Antibody replacements against a barstar family protein

The target was a barstar family protein from Deinococcus pimensis.

Target sequence: MNFKVIIVDCSGVTSEDEFWEAYVRDVNSPHPGFGRNFDAFADSLLGGPGAPVANEVRFVGTASLEALRQGRFLALLKDLAHDAPDTRITFE

Starting antibody Fv, numbered sequentially along each chain: VH: QVQLKQSGPGLVQPSQSLSITCTVSGFFLEDYSVHWVRQSPGKGLEWLGVIEDNGDIYYNTPFTSRLSINKDNSKSQVFFKMNSLQSNDTAIYYCARRPVVKHAAFDYWGQGTLVTVSA VL: DILLTQSPVILSVSPGERVSFSCRASQSVNYYLHWYQQRTNGSPRLLIKYARILASGIPSRFSGSGSGTDFTLSINSVESEDIADYYCQQGYSYPVTFGAGTKLELK

Predicted complex (target, then binder):
């Protein structure tokens, strides 16, 4: 199987809800039960509902996320992504 | 350098109240839940309750009537109070941090506060 | 409440031996089972999260496996610093519950 990369475009995001909308849009997961929160994100990376069908998920335009929780939203997202056992997660 | 530092008394008389302050550093209480767990020879590790990142509070059922947990996000402090202590409440009391996700493990623990309730 | 049963109560081994710790849940907890080490006079220290993922800073001689109701923590070559009590904890549902622990000691 060829190496597949999913790009999540974070540019223009101004709220946490907008981030989760962008994530769901760009990951294009077939699972309708993805909860649009950190819990659902963490579970999906461990093989739960909404798991990305890709070798890598690349978040781009992440400067837009720095306003969320005064930068802590992106930091938390990175912390959770670090624990992904089967998917490479990168941030640009 | 995540730290949870606990205060509190060592010796408590029967029927009195226990108060412990958990002061955190290296993270914000708005982003993590803080749980209280005690450890005793008779019952081992026992979960007492939690204050969530958003401020919601849940108590383990046996403690609902006598346990109060609160926090002050701006002071990075979580407050634990338990009333009507008896000798079987003698234990080491811990605060512990859970990451933003609710099924996660307790990744950092306070040093513990030994509480002895005189017989 | 979800009961976690750890066995054996005590493990006595020589340095360099492989050991395994068992934790059985009274109902499925999926993979939301975590393992802690507690040395004498110390606080619990997270070793393994989600049944199989090493926590930050934990030596690779530690490993975890299982899902549902049966879980195993293993040390592939015991060192003297591993002398401690070991606890499992389910994060599946409130109330959070812990096993009674397994004590690891050297012969």

All structures and binding effects described here were computed predictions, not measurements.

Variant 1. VH F28S and VH E30D, both in CDR-H1, gave weaker predicted binding than the starting design, which remained the baseline. VH F28 had rested against target R72, while VH E30 had only grazed target R69 and R72. The variant could not be placed reliably on the target. Losing the aromatic ring beside the arginine was a plausible cause, but the replacements were not tested separately.

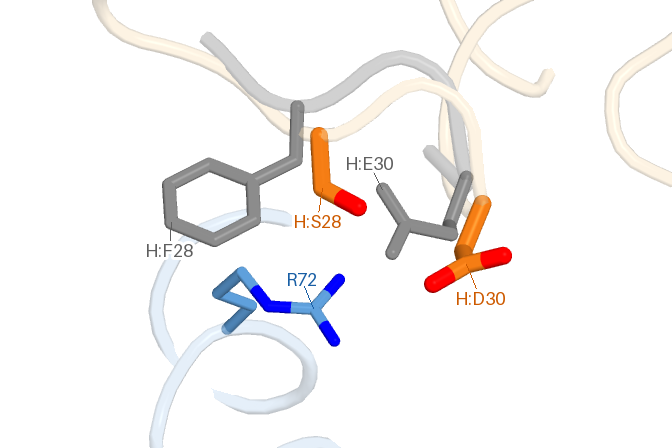
VH F28S and VH E30D near target R72, with old side chains in gray, new ones in orange and target residues in blue. The close-ups each come from a single predicted structure, whose polar contacts are dashed; some don't hold up in repeat predictions, and the text doesn't count them.

Variant 2. With VH V101N and VL K49W, predicted affinity was far lower. VH V101, in CDR-H3, had sat against target F38, D39, A42 and L80, a largely hydrophobic helical surface. The framework residue VL K49 had formed a salt bridge with target D83. No dependable pose emerged, and either the polar amide on that surface or the loss of the lysine's charge could have been responsible.

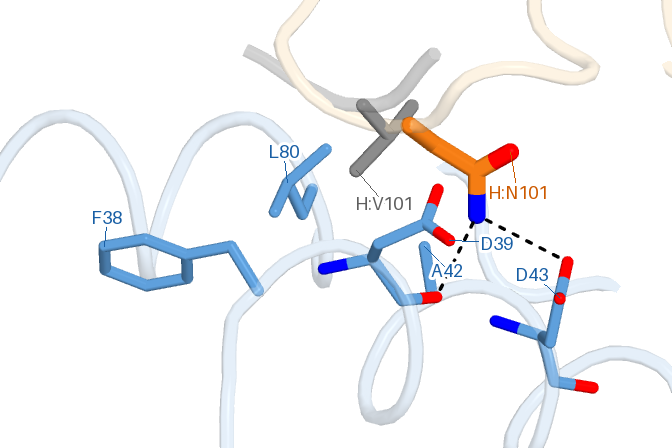
VH V101N with target F38, D39, A42, D43 and L80.

Variant 3. VH H103R with VL Y31P ranked better and became the baseline. The arginine in CDR-H3 only brushed target D43, as the histidine had. In CDR-L1, the tyrosine had packed against target L46, which the proline scarcely reached. A positive charge near an aspartate may have helped, but the contacts alone did not explain the gain.

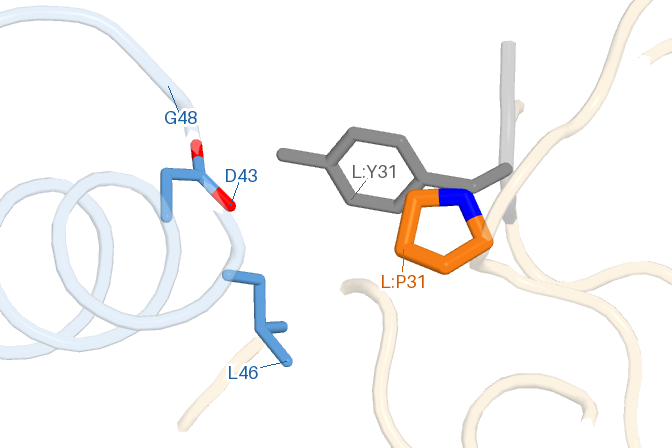
VL Y31P beside target D43, L46 and G48.

Variant 4. VL P31S and VL I53F made predicted binding much weaker, and neither was kept. The serine lost the proline's faint contact with target L46. In CDR-L2, VL I53 had leaned on target D83, whereas the phenylalanine lay against P85 in a target loop. Neighbouring VL R52 also lost a salt bridge with target D86, suggesting that the larger ring may have disturbed this part of the interface.

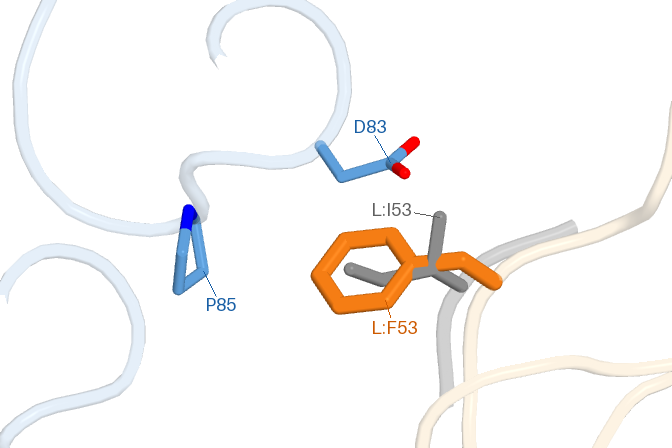
VL I53F with target D83 and P85.

Variant 5. Combining VH F28H with VH V101T left predicted affinity about the same, so the baseline stood. Histidine lay against target R72 as phenylalanine had. Threonine kept the valine's contacts with target F38, A42 and L80 and also reached target D39, which the valine in this baseline did not. Both replacements roughly preserved side-chain shape, which may be why the pair was tolerated.

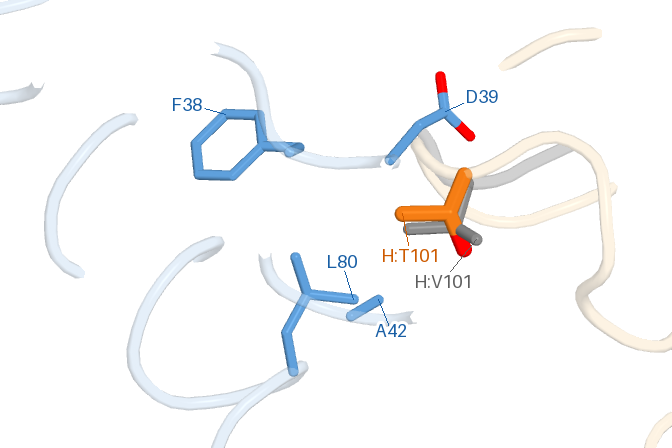
VH V101T among target F38, D39, A42 and L80.

Variant 6. VH V100P paired with VH V101T produced stronger predicted binding, and both entered the baseline. VH V100 had touched target F38, while the proline met target L76. Threonine again added target D39 to the valine's contacts. Proline restricts the backbone and may have steadied CDR-H3 against the helices. The comparison with variant 5 hinted at this, although that variant's VH F28H prevented a clean assignment of credit.

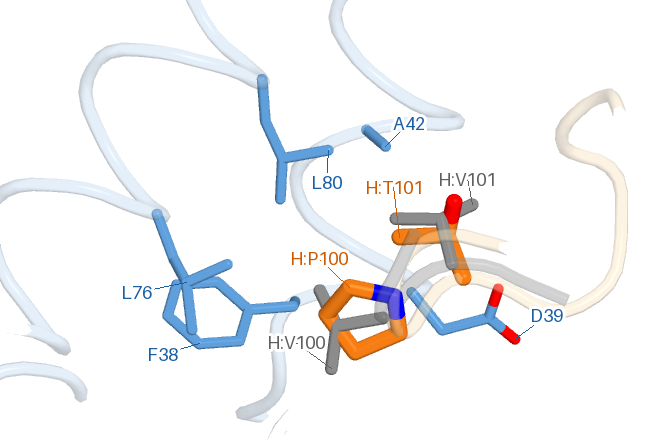
VH V100P and VH V101T with target F38, D39, A42, L76 and L80.

Variant 7. The design carrying VH Y32H and VL Y50N ranked worse and was dropped. VH Y32 had packed against target L76, which histidine only skimmed. VL Y50 had spanned target L46 and D83, but asparagine retained just the leucine, and VL K49 also stopped packing against target D83. New contacts from VH P100 to target F38 and from VL Y32 to target L46 apparently did not make up for the smaller side chains.

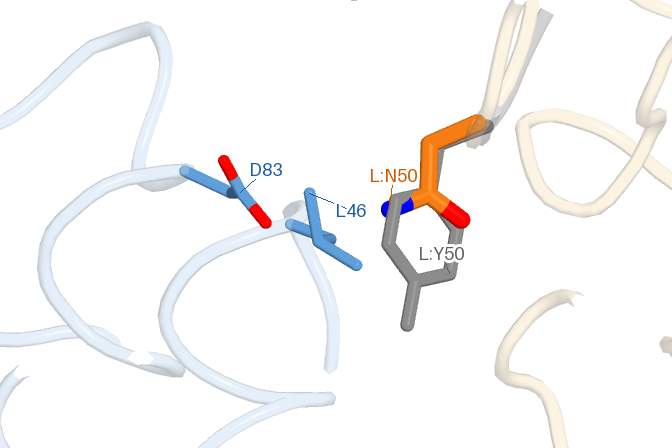
VL Y50N next to target L46 and D83.

Variant 8. For VH F28Y with VH P100E, predicted affinity was much lower than the baseline's. Tyrosine preserved the contact with target R72. Glutamate gave up the proline's contact with target L76, touched target F38 and formed a salt bridge with target R69. A new salt bridge need not be a net gain: placing a charge beside hydrophobic residues, or freeing the loop backbone, may have cost more.

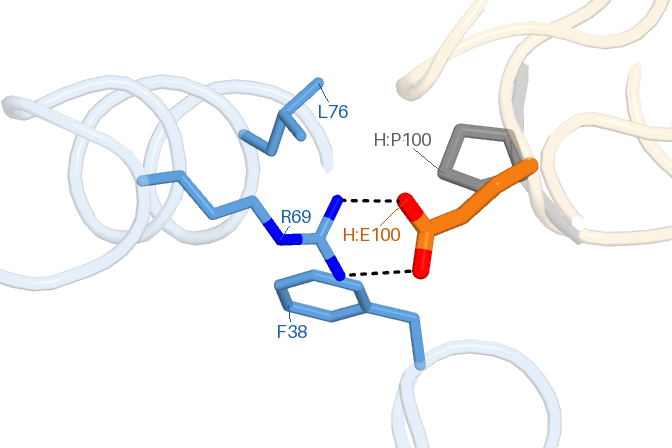
VH P100E with target F38, R69 and L76.

Variant 9. VH K102P, made alone, ranked far worse and was discarded. The lysine had packed against target D39 and hydrogen-bonded to it through the backbone, whereas the proline variant had no trustworthy pose. Proline lacks a backbone amide hydrogen and allows few conformations, so it probably disrupted that bond or the loop shape supporting it.

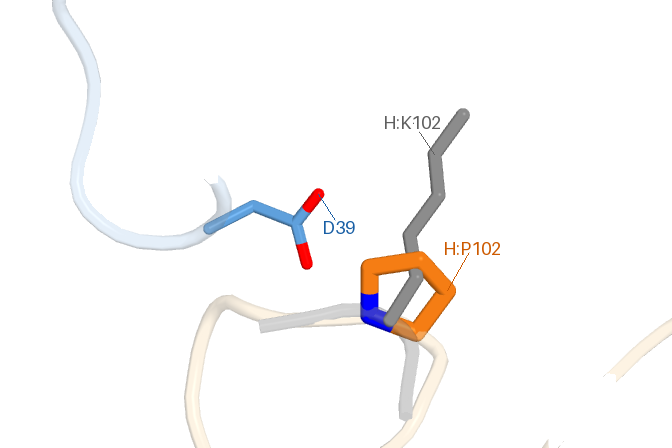
VH K102P beside target D39.

Variant 10. VH K102R and VL I53L brought higher predicted affinity and were carried into the baseline. Arginine retained the lysine's packing and backbone hydrogen bond with target D39. Leucine rested on target D83 as isoleucine had, while VL K49 ceased to pack there. These contacts offered no clear reason for the improvement, though either conservative replacement might have fitted its acidic neighbour better.

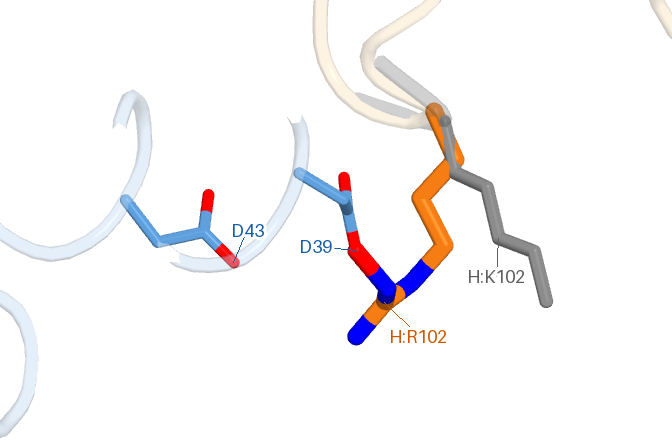
VH K102R with target D39 and D43.

Variant 11. After VH F28L and VH D31T, predicted binding was far weaker, leaving the baseline unchanged. VH D31 had formed salt bridges with target R69 and R72 and packed against target R72 and L76, with VH F28 also lying on target R72. No reliable arrangement was found for the variant. Threonine cannot supply the negative charge those arginines paired with, a likely cost, though the ring was lost at the same time.

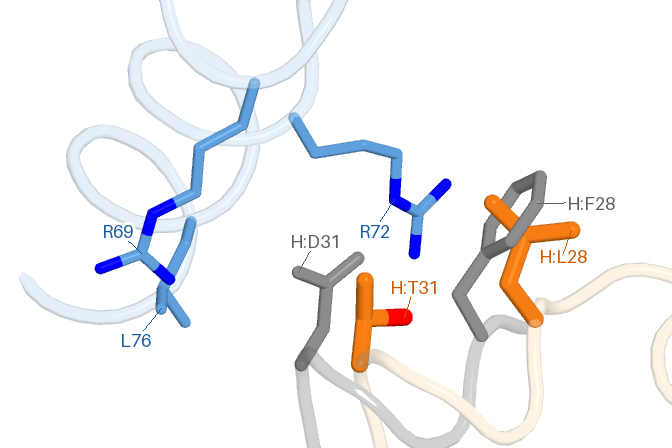
VH D31T and VH F28L near target R69, R72 and L76.

Variant 12. On its own, VL L53V lowered predicted affinity, so leucine stayed. Leucine had packed against target D83, but the shorter valine made only glancing contact with target D83 and P85. VL K49 gained packing against target D83, and VL R52 against target P85, without offsetting the change. The position seemed to need more reach than valine offered.

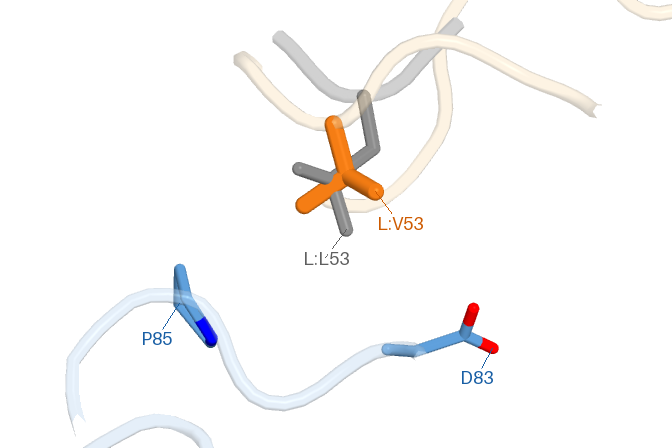
VL L53V alongside target D83 and P85.

Variant 13. VH R102N with VH R103I ranked worse than the baseline. Asparagine kept both the packing and the backbone hydrogen bond with target D39. VH R103, which by this stage formed a salt bridge with target D43, gave way to an isoleucine lying against target A42 and D43. VL K49 also gained packing against target D83. Removing positive charges opposite an acidic stretch of helix probably outweighed the added packing.

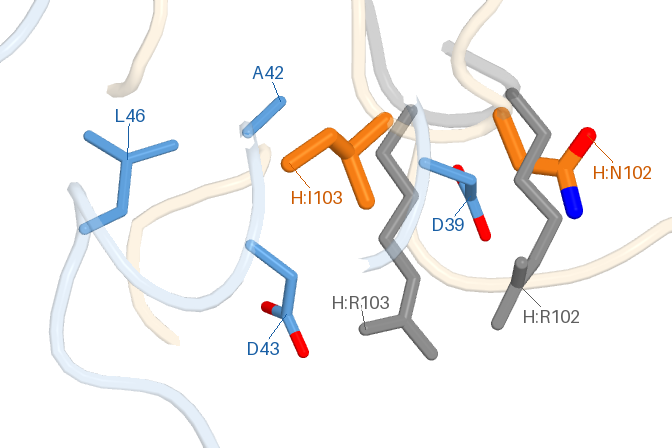
VH R102N and VH R103I with target D39, A42, D43 and L46.

Variant 14. VH F28H together with VH D31T led to much weaker predicted binding and was not retained. The model could not settle on a convincing pose, so nothing could be said about what replaced the contacts with target R69, R72 and L76. VH F28H had been tolerated in variant 5, whereas both variants containing VH D31T fared very poorly. That pointed toward the lost aspartate, although it was never replaced alone.

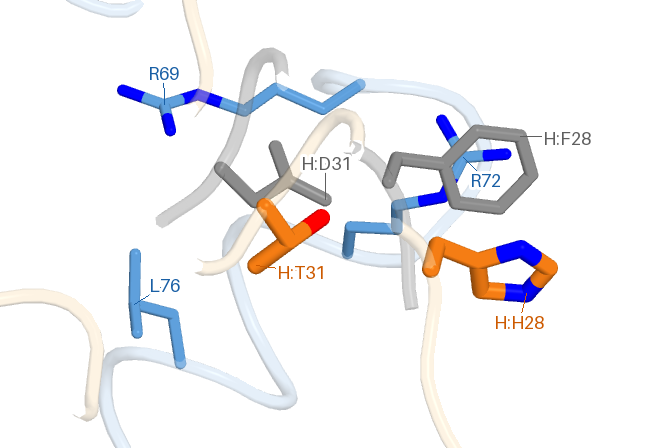
VH D31T and VH F28H near target R69, R72 and L76.

Variant 15. The pair VH D31E and VH Y32H ranked far worse, and the baseline held. Glutamate kept the salt bridge with target R72 but lost the one with target R69, along with the aspartate's packing. Histidine made no stable contact where tyrosine had met target L76, and VH R103 lost its salt bridge with target D43. Charge alone seemed insufficient here, with side-chain length or the neighbouring tyrosine probably mattering too.

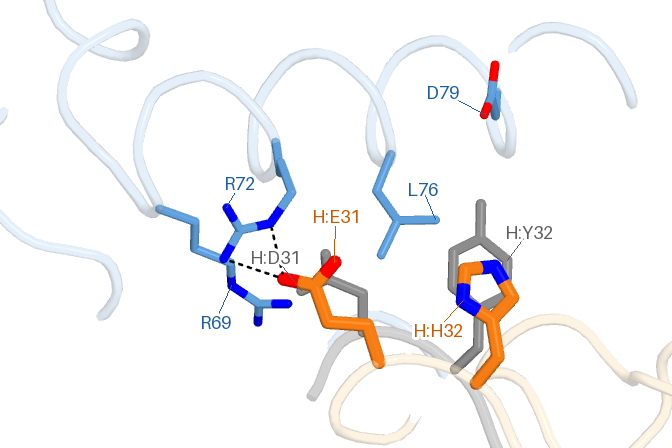
VH D31E and VH Y32H with target R69, R72, L76 and D79.

Variant 16. With VH P100V and VL P31L in place, predicted affinity was far lower, so both prolines stayed. In this baseline VH P100 touched target F38 and L76, while valine reached only target F38. VL L31 grazed target L46 much as proline had. Lost packing or greater flexibility in either loop could have contributed, but the modest contact change did not fully explain so large a drop.

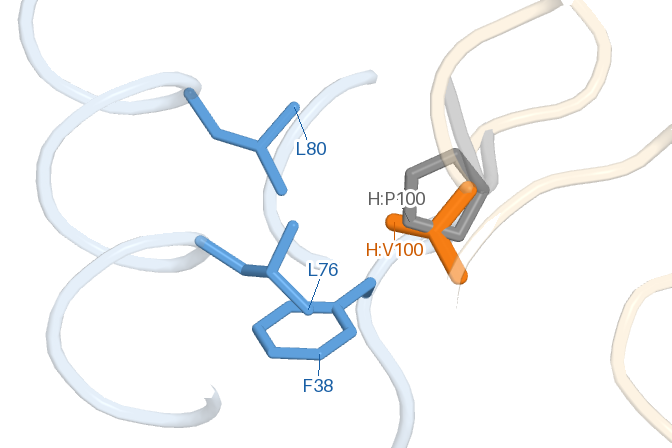
VH P100V among target F38, L76 and L80.

Variant 17. The single replacement VH R102Y weakened predicted binding and was set aside. Tyrosine preserved the packing and backbone hydrogen bond with target D39, so no lost contact accounted for the result. A reasonable inference, also consistent with variant 13, was that a flexible, positively charged side chain suited this acidic surface better than a neutral one.

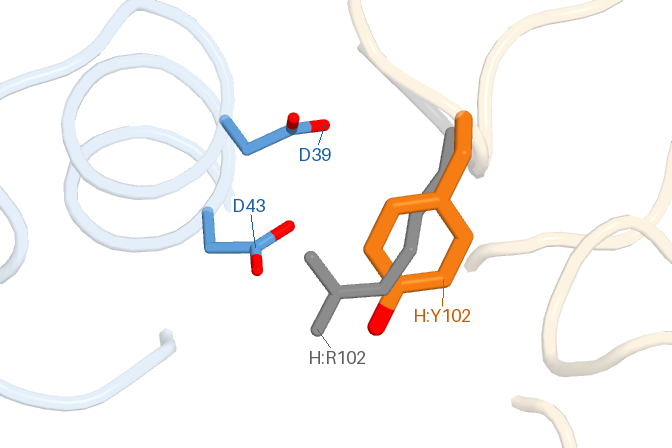
VH R102Y next to target D39 and D43.

Variant 18. VH Y58S, alone in CDR-H2, ranked better and became the baseline. Neither tyrosine nor serine made lasting contact with the target. The gain belonged to this replacement, but the contacts did not explain it, and an indirect effect on nearby loops remained only a possibility.

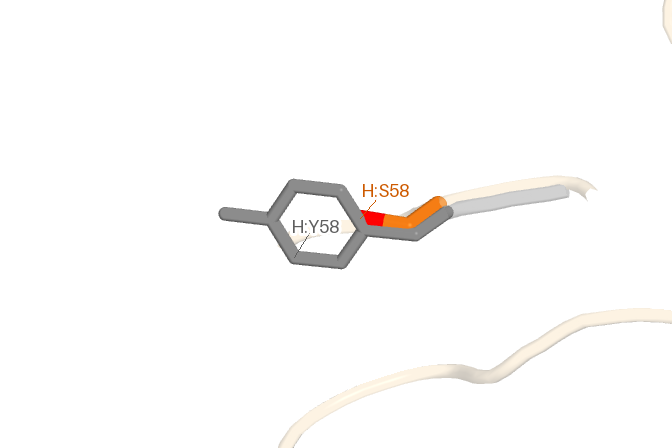
VH Y58S, with no target residue close enough to be drawn.

Variant 18 was the best design overall and ranked far better than the start. It carried VH Y58S, V100P, V101T, K102R and H103R, together with VL Y31P and I53L. Its interface was predicted with confidence and included a salt bridge between VH R102 and target D39.

Final sequence: VH: QVQLKQSGPGLVQPSQSLSITCTVSGFFLEDYSVHWVRQSPGKGLEWLGVIEDNGDISYNTPFTSRLSINKDNSKSQVFFKMNSLQSNDTAIYYCARRPPTRRAAFDYWGQGTLVTVSA VL: DILLTQSPVILSVSPGERVSFSCRASQSVNPYLHWYQQRTNGSPRLLIKYARLLASGIPSRFSGSGSGTDFTLSINSVESEDIADYYCQQGYSYPVTFGAGTKLELK

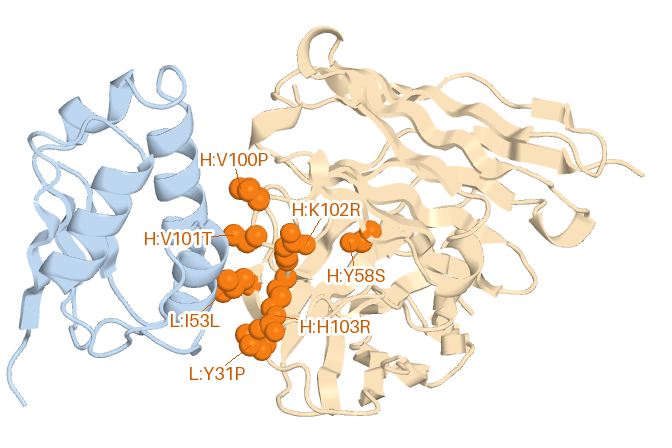
The whole final complex, with the target in pale blue, the binder in pale orange and side chains that differ from the start as orange spheres.

The predictions favored a binder that covered the target's hydrophobic helical surface and matched the charges around it. Compact residues suited the hydrophobic part, with proline at VH 100 against target L76 and a small branched threonine or valine at VH 101 against target F38, A42 and L80. Target R69 and R72 were best met by aspartate at VH 31, flanked by a ring at VH 28 and by VH Y32 on target L76.

On the acidic side, the models preferred arginines at VH 102 and 103 opposite target D39 and D43, with the VH 102 backbone free to hydrogen-bond and VL Y32 hydrogen-bonding to target D43. Around target D83 they favored a salt bridge from VL K49, leucine at VL 53 and tyrosine at VL 50, which also covered target L46. Away from the contacts, serine was preferred to tyrosine at VH 58.

The clearest replacements to avoid, each tested alone, were proline or tyrosine at VH 102 and valine at VL 53. With less certainty, because they came in pairs, the predictions also argued against neutralizing or lengthening VH D31, shrinking the contacting tyrosines, replacing VL P31, putting glutamate at VH 100 or asparagine at VH 101, and introducing bulky rings at VL 49 or 53.